# Recognizing the strands of a DUF583 protein with a nanobody

An exposed β-strand poses a double chemical problem: its backbone needs hydrogen-bond partners, while its hydrophobic side chains need cover from water. The target here, a DUF583-containing protein from Desulfobacterales, offered such strands, linked by polar loops, to a nanobody. All structures and outcomes came from computational prediction, and none from an assay.

Target sequence: MAKKTQPLSIIDQGLIIRGNIECDGELIIKGQVFGNIKAETLVIADTGIVESDCEVKNIIIGGDYNGNLTANGIMKILSTGKCSGKVLCQDMVVENGSTLNASVDCSLTD

Starting nanobody: DVQLVESGGGLVQPGGSLRLSCAASESFISGKMMAWYRQGPGEQRELVAVISADGGTAYADSVKGRFTISRDNAKNMVYLLMSNLRPEDTAVYYCNRGQRKPWGQGTQVTVSS

Predicted structure:
Amino acid sequence: MAKKTQPLSIIDQGLIIRGNIECDGELIIKGQVFGNIKAETLVIADTGIVESDCEVKNIIIGGDYNGNLTANGIMKILSTGKCSGKVLCQDMVVENGSTLNASVDCSLTD
Amino acid sequence: DVQLVESGGGLVQPGGSLRLSCAASESFISGKMMAWYRQGPGEQRELVAVISADGGTAYADSVKGRFTISRDNAKNMVYLLMSNLRPEDTAVYYCNRGQRKPWGQGTQVTVSS
């Protein structure tokens, strides 16, 4: 209904996680994550390294991403961001300087 | 319906330049990201460059610094300026938004000494 307080989780620099992460709200990754991620909003900071299959609504990539990504809402790659692997999205916004070595499928329509 | 018409390909020598053009319907291109892909002999189609609706660009590492994607929203056109071409750039080049069907016929770029 109304936008309420969403959980905020932060994986800070120096933390390395291998496994499955399921987050109801926003997840900010400054460290390293390997495995699988489900989140409402995923933010990969410029120091972040994520090699995971990700199912998210919104994603902002400022660091290194590699994997199979499904983004059902907003997808943005910042100037520091690198995205590799496979991407399924509706649309994307990229900043000059970003790198995209991924197959991109924008077949999520609407 | 949607029509994607790529043009501007040809035979060039290594180090040469080409400018590819993509004409698309307004409903397909307006307010949306657009991309160039390429498919070499026996290879899968790979992303080369992306331009988002606001004009931001991203490139694959293999072409960064040599290729420039641009768009002209008034003409519903997307372009790919290819400079310093190499034999490995030989491919059929396609424009699209992601991998949405149907694809155009593509335009052949051949880089050969």

Residues were numbered sequentially along each chain, not by an antibody scheme. Each mutant was made from, and compared with, the best design so far, called the parent.

## The CDR loops and the strand backbone

M33I/G98E changed CDR1 and CDR3 together. Binder Met33 had packed against target Met92 and Cys106, its backbone hydrogen-bonded to Asp91, while binder Gly98 grazed target Val104, Asp105 and Cys106. Carrying these mutations, the modelled complex appeared far less stable than the parent's. No reliable pose emerged. Branched isoleucine may have fitted poorly, or glutamate may have been repelled by nearby target acids.

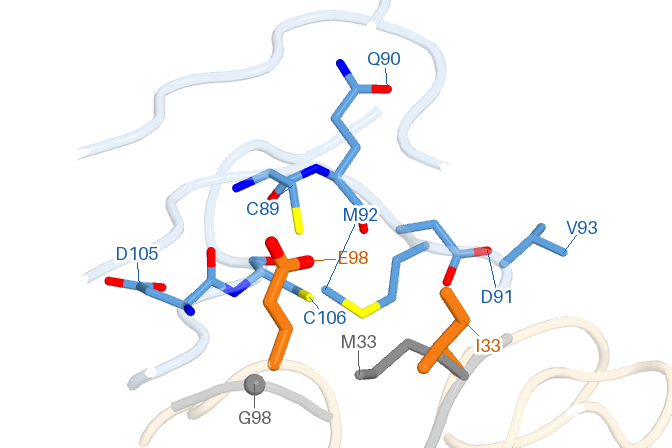
M33I/G98E near target Asp91, Met92, Asp105 and Cys106, with old side chains gray, new ones orange and target residues blue. Dashes in these pictures mark polar contacts in a single prediction; the text counts only contacts that most of the models share.

Y59F removed a hydroxyl from CDR2, where binder Tyr59 had paired backbone to backbone with target Leu100. Once it was made, the predicted interaction was strengthened, and this mutant became the parent. Phe59 kept the pairing, and binder Gln99 gained a hydrogen bond to the backbone of target Val104. The hydroxyl seemed dispensable, although the local contacts did not explain the gain.

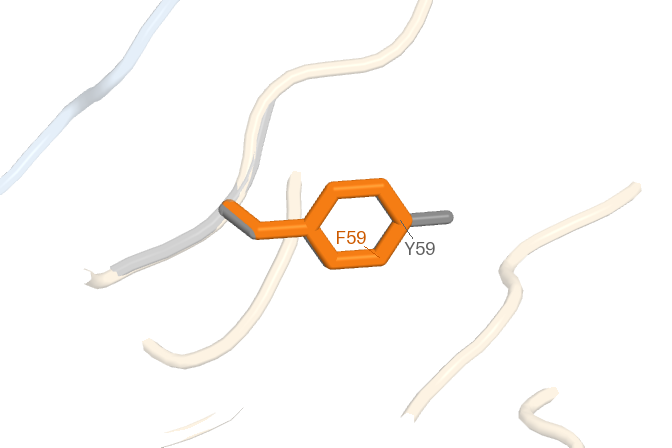
Y59F, with no target residue near enough to be drawn.

G31L/R97S/G98I replaced binder Gly31 and Arg97, which had brushed target Asp91 and Cys106 respectively, and Gly98, now backbone-paired with Cys106. With these applied, binding was presumably much reduced. The mutant could not be placed with confidence. Isoleucine might have disturbed the pairing, but the mutations' effects could not be separated.

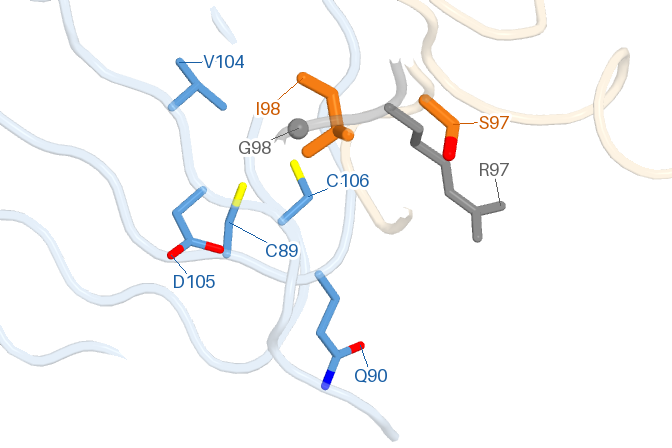
G98I and R97S near target Val104, Asp105 and Cys106.

## CDR2 and the surface around target Val94

V50K/S52N/G56L altered the center of CDR2. Binder Val50 had covered target Val94 and Leu100, binder Ser52 had rested on target Val93 and hydrogen-bonded to the Val94 backbone, and binder Gly56 had skimmed target Val94 and Asn96. Predicted binding worsened sharply, leaving no dependable pose. Burying lysine's charge against hydrocarbon was one plausible cost, and crowding at the other positions another.

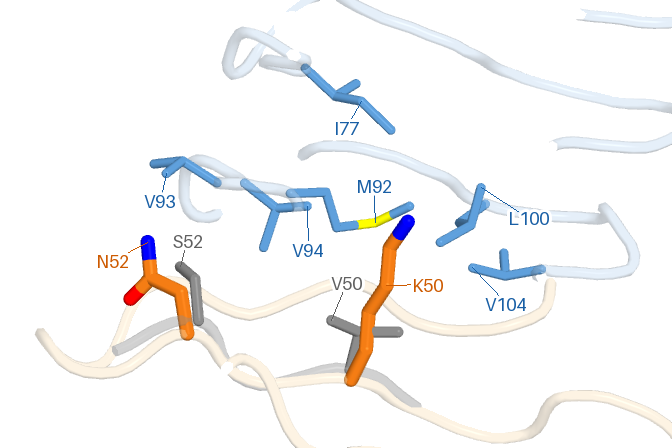
V50K and S52N near target Val93, Val94 and Leu100.

S52R/T57I changed the same serine along with binder Thr57, whose backbone and side chain had both hydrogen-bonded to target Asn96. This mutant's modelled binding fell far below the parent's, and its placement was uncertain. Arginine may have been too long for the serine's niche, and isoleucine offered no side-chain hydrogen bond.

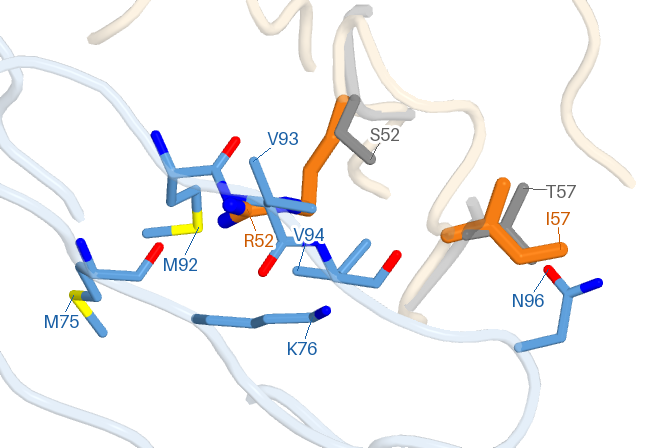
S52R/T57I near target Val93, Val94 and Asn96.

## CDR3, CDR1 and the target's acidic tail

T57Q/G98R/Q99L replaced that threonine, the glycine paired with target Cys106, and binder Gln99, which had packed against and hydrogen-bonded to target Val104. The combination was predicted to be favorable for binding and was carried forward. Gln57 kept only the backbone bond to target Asn96. Arg98 lay against target Ser107 and formed a salt bridge with Asp110, while Leu99 covered target Ser103, Val104 and Asp105. Binder Arg97 took over the Cys106 pairing, and framework Leu47 reached target Ala102. Complementary charge and broader packing probably both helped.

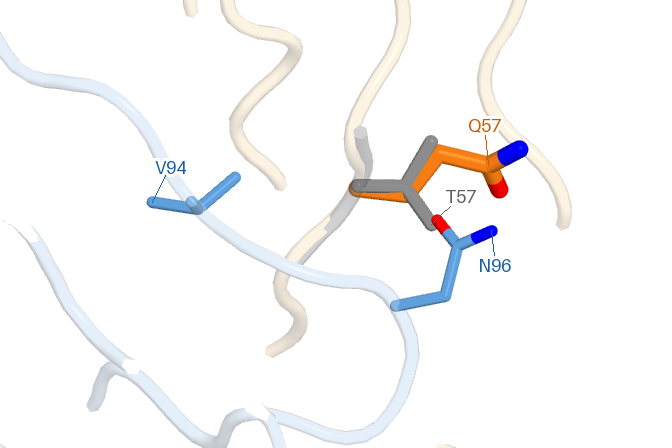
T57Q beside target Val94 and Asn96.

R98E reversed the charge of the binder arginine that had engaged target Ser107 and Asp110. With this mutation, the complex appeared far less stable in the model. The pose shifted, and Glu98 merely grazed target Cys106. Binder Met33 lost its contacts with target Asp91 and Cys106, and binder Leu47 left target Ala102. Replacing attraction to Asp110 with repulsion was the likely cause, consistent with the earlier mutant containing Glu98.

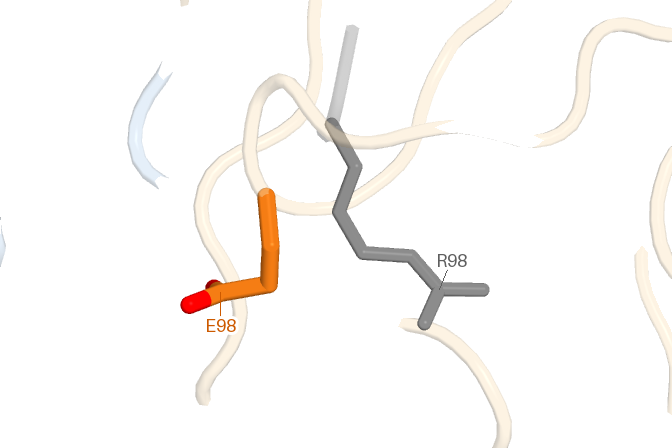
R98E, with no target residue within drawing range.

K32R/A58G changed binder Lys32, only loosely in touch with target Asp91 and Thr109, and Ala58, which had packed against target Val94 and Ser98. Once both were made, the computed interaction grew stronger, giving a new parent. Arg32 hydrogen-bonded to the backbones of target Gln90 and Cys106 and formed a salt bridge with Asp110, as suited a guanidinium group with its several donors. Gly58 made only light contact, but binder Phe59 gained backbone pairing with target Ser98, perhaps because losing the methyl let the strands approach. Neither mutation was tested alone.

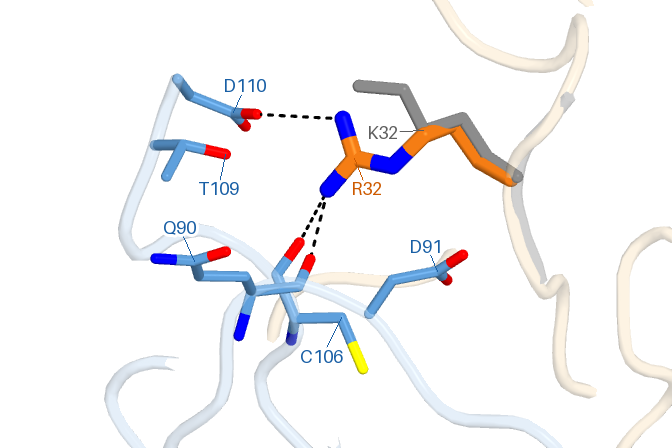
K32R near target Gln90, Cys106 and Asp110.

## The rim of the interface

G55R/R100N involved binder Gly55, at the fringe of target Asn96, and binder Arg100, which now only brushed target Ser107 and Asp110. With both applied, binding was presumably maintained, and the parent was kept. Arg55 stayed marginal, as did Asn100, beside target Asp105. Binder Leu99 gained a backbone hydrogen bond to that aspartate, while binder Val50 lost its packing on target Leu100. Both mutated positions probably lay too far out to matter much.

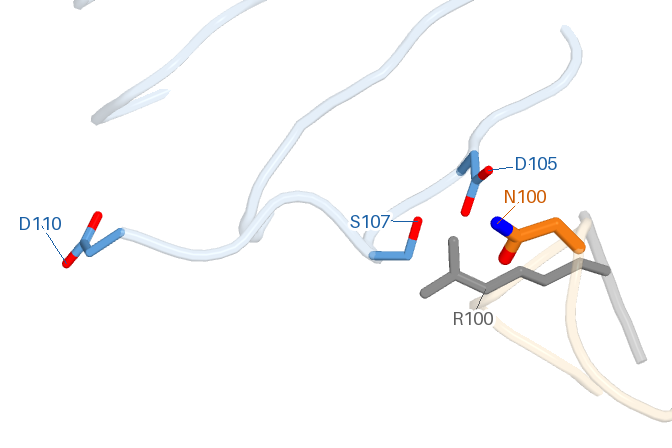
R100N near target Asp105, Ser107 and Asp110.

R32L/Q57S removed the binder arginine bonded to target Gln90, Cys106 and Asp110, and shortened binder Gln57, whose backbone had engaged target Asn96. Expected binding worsened greatly, with no trustworthy pose. Since leucine could reproduce none of arginine's polar contacts, that mutation was the likelier cause.

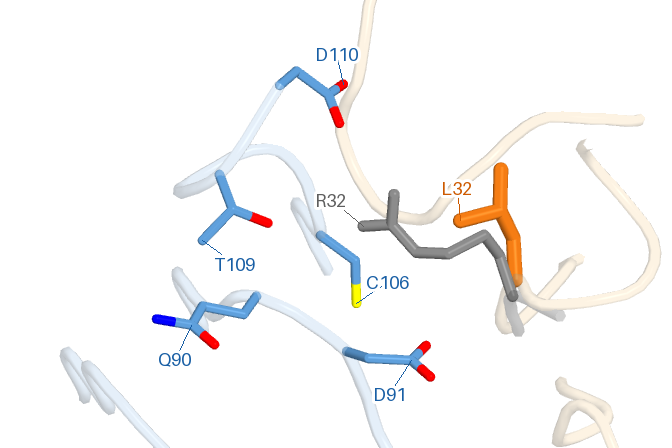
R32L near target Gln90, Cys106 and Asp110.

R100N alone replaced the binder arginine lying loosely by target Ser107 and Asp110. This mutant's predicted binding paralleled that of the parent, which remained in place. Asn100 again grazed target Asp105. Elsewhere, binder Asp61 formed a salt bridge with target Lys82 and binder Lys64 packed on target Gly97, without net benefit. Positive charge at this binder position appeared unnecessary.

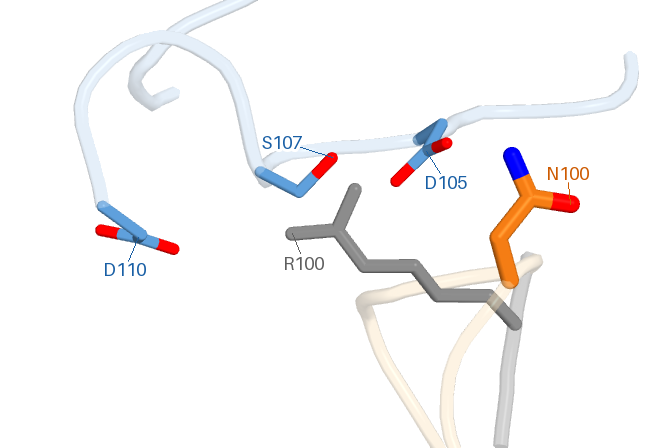
R100N alone, with target Asp105, Ser107 and Asp110.

## Side-chain shape along the target's strands

G56Y/G58T/R100S changed that peripheral arginine and enlarged two binder glycines: Gly56, lightly touching target Val94 and Asn96, and Gly58, near target Val94, Ser98 and Leu100. The set was computed to be strongly unfavorable for binding, and no clear pose was found. Because Arg100 had been replaceable, suspicion fell on the glycines, whose sparse contacts may have concealed a lack of room.

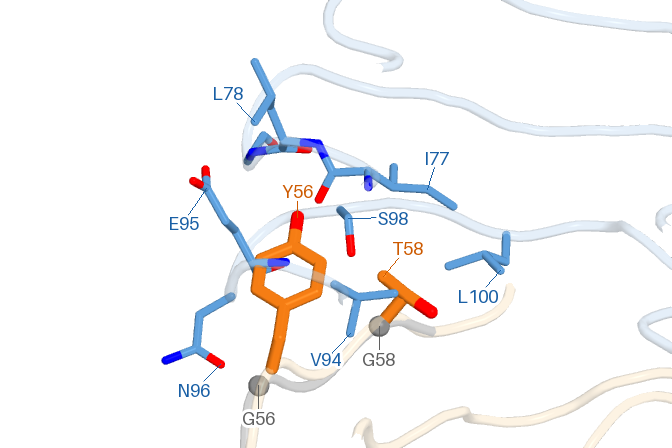
G56Y and G58T near target Val94, Asn96, Ser98 and Leu100.

S52R/L99I replaced the binder serine against target Val93 and Val94, and the binder leucine spanning target Ser103 to Asp105. Carrying this pair, the predicted complex looked much less stable and had no well-defined arrangement. The resemblance to S52R/T57I implicated Arg52, although isoleucine's different branching could have contributed.

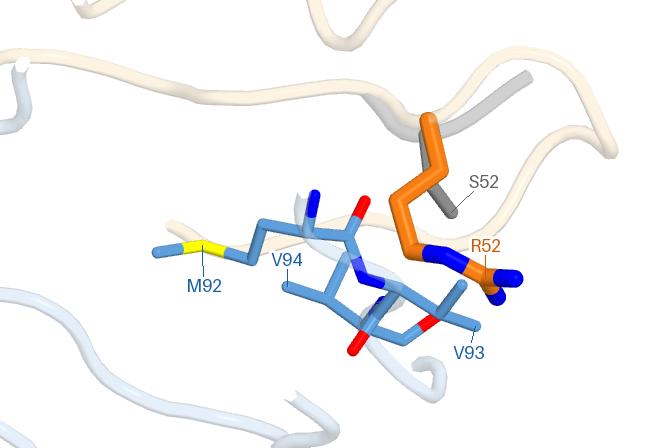
S52R beside target Met92, Val93 and Val94.

S52W/G58F put aromatic rings in place of binder Ser52, hydrogen-bonded to target Val94, and Gly58, which skimmed the same valine. Once they were introduced, the modelled interaction was severely undermined, and the pose became unreliable. The rings probably held the binder away from the backbone it had bonded to.

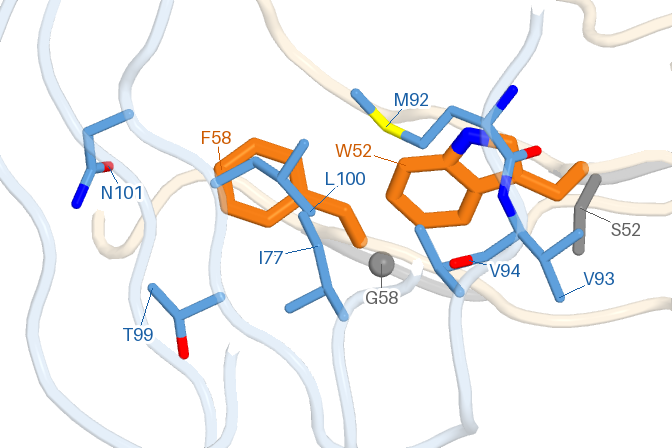
S52W/G58F near target Val93, Val94 and Leu100.

G56Y/F59Y enlarged the binder glycine by target Val94 and Asn96 and restored the hydroxyl to binder Phe59, which had paired with target Ser98 and Leu100. With these applied, binding was presumably far weaker, and no convincing pose was obtained. Tyr59 had been compatible with the starting complex, so crowding by Tyr56 was the more probable explanation.

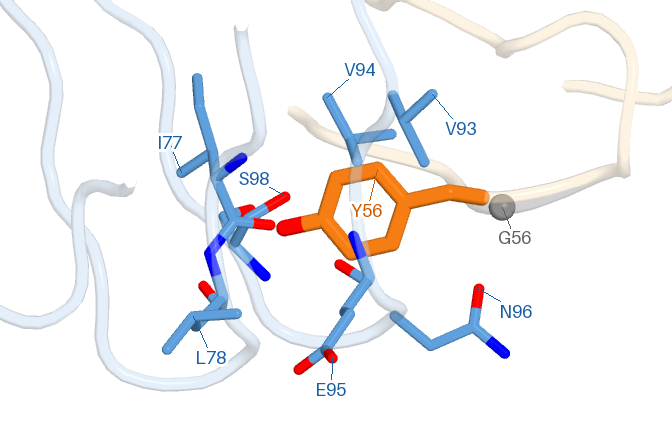
G56Y near target Val94, Glu95 and Asn96.

M33H replaced only the binder methionine that had packed on target Met92 and Cys106 and bonded through its backbone to Asp91. Predicted binding worsened drastically, and the binder could not be positioned reliably. A rigid, polar imidazole apparently could not substitute for a flexible, nonpolar chain. The earlier Ile33 mutant was consistent with shape mattering as well.

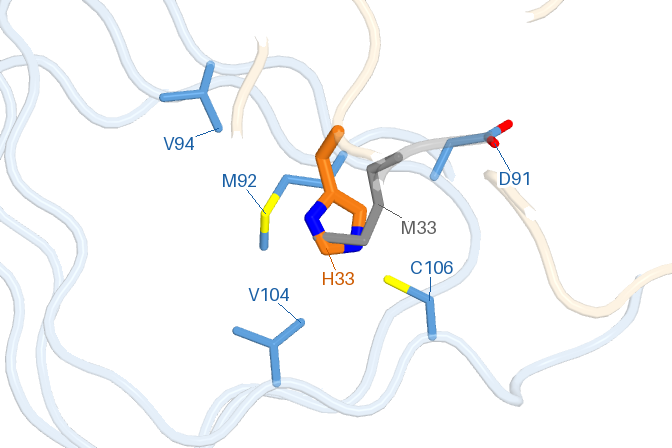
M33H among target Asp91, Met92, Val104 and Cys106.

## The assembled interface

The best design carried K32R/T57Q/A58G/Y59F/G98R/Q99L. It was predicted to bind far better than the starting nanobody, with a confidently modelled interface.

Final nanobody: DVQLVESGGGLVQPGGSLRLSCAASESFISGRMMAWYRQGPGEQRELVAVISADGGQGFADSVKGRFTISRDNAKNMVYLLMSNLRPEDTAVYYCNRRLRKPWGQGTQVTVSS

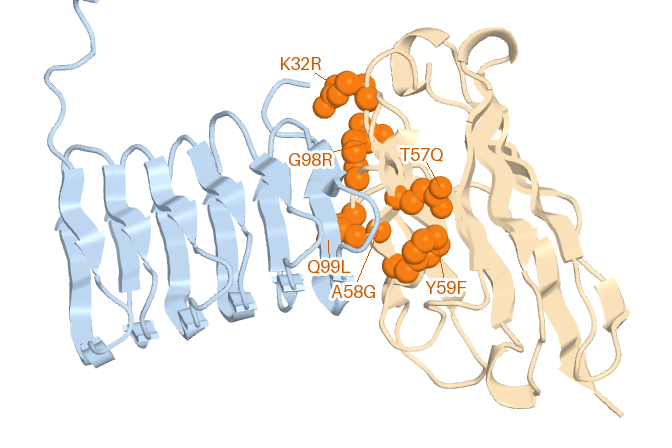
The final complex, with the target pale blue, the binder pale orange and side chains differing from the start as orange spheres.

The predictions favored a binder that satisfied the target's backbone, with binder Phe59 and Ala60 pairing along target Ser98 and Leu100, and binder Tyr37 and Arg97 bonding to target Val104 and Cys106. Nonpolar side chains at binder Met33, Leu47, Val50 and Leu99 covered the hydrophobic surface from target Met92 to Cys106. Binder Asp61 and Lys64, never mutated, supplied hydrogen bonds to target Asn101 and Thr99.

Near target Asp110, the models favored arginine at binder positions 32, 97 and 98, whereas positions 55 and 100 tolerated change. In CDR2 they favored a small hydrogen-bonding serine at 52 and glycines at 56 and 58. The clearest things to avoid, each tested alone, were glutamate at 98 and histidine at 33. Combined mutations also argued against charge at 50, leucine at 32 and bulk at 52, 56 or 58.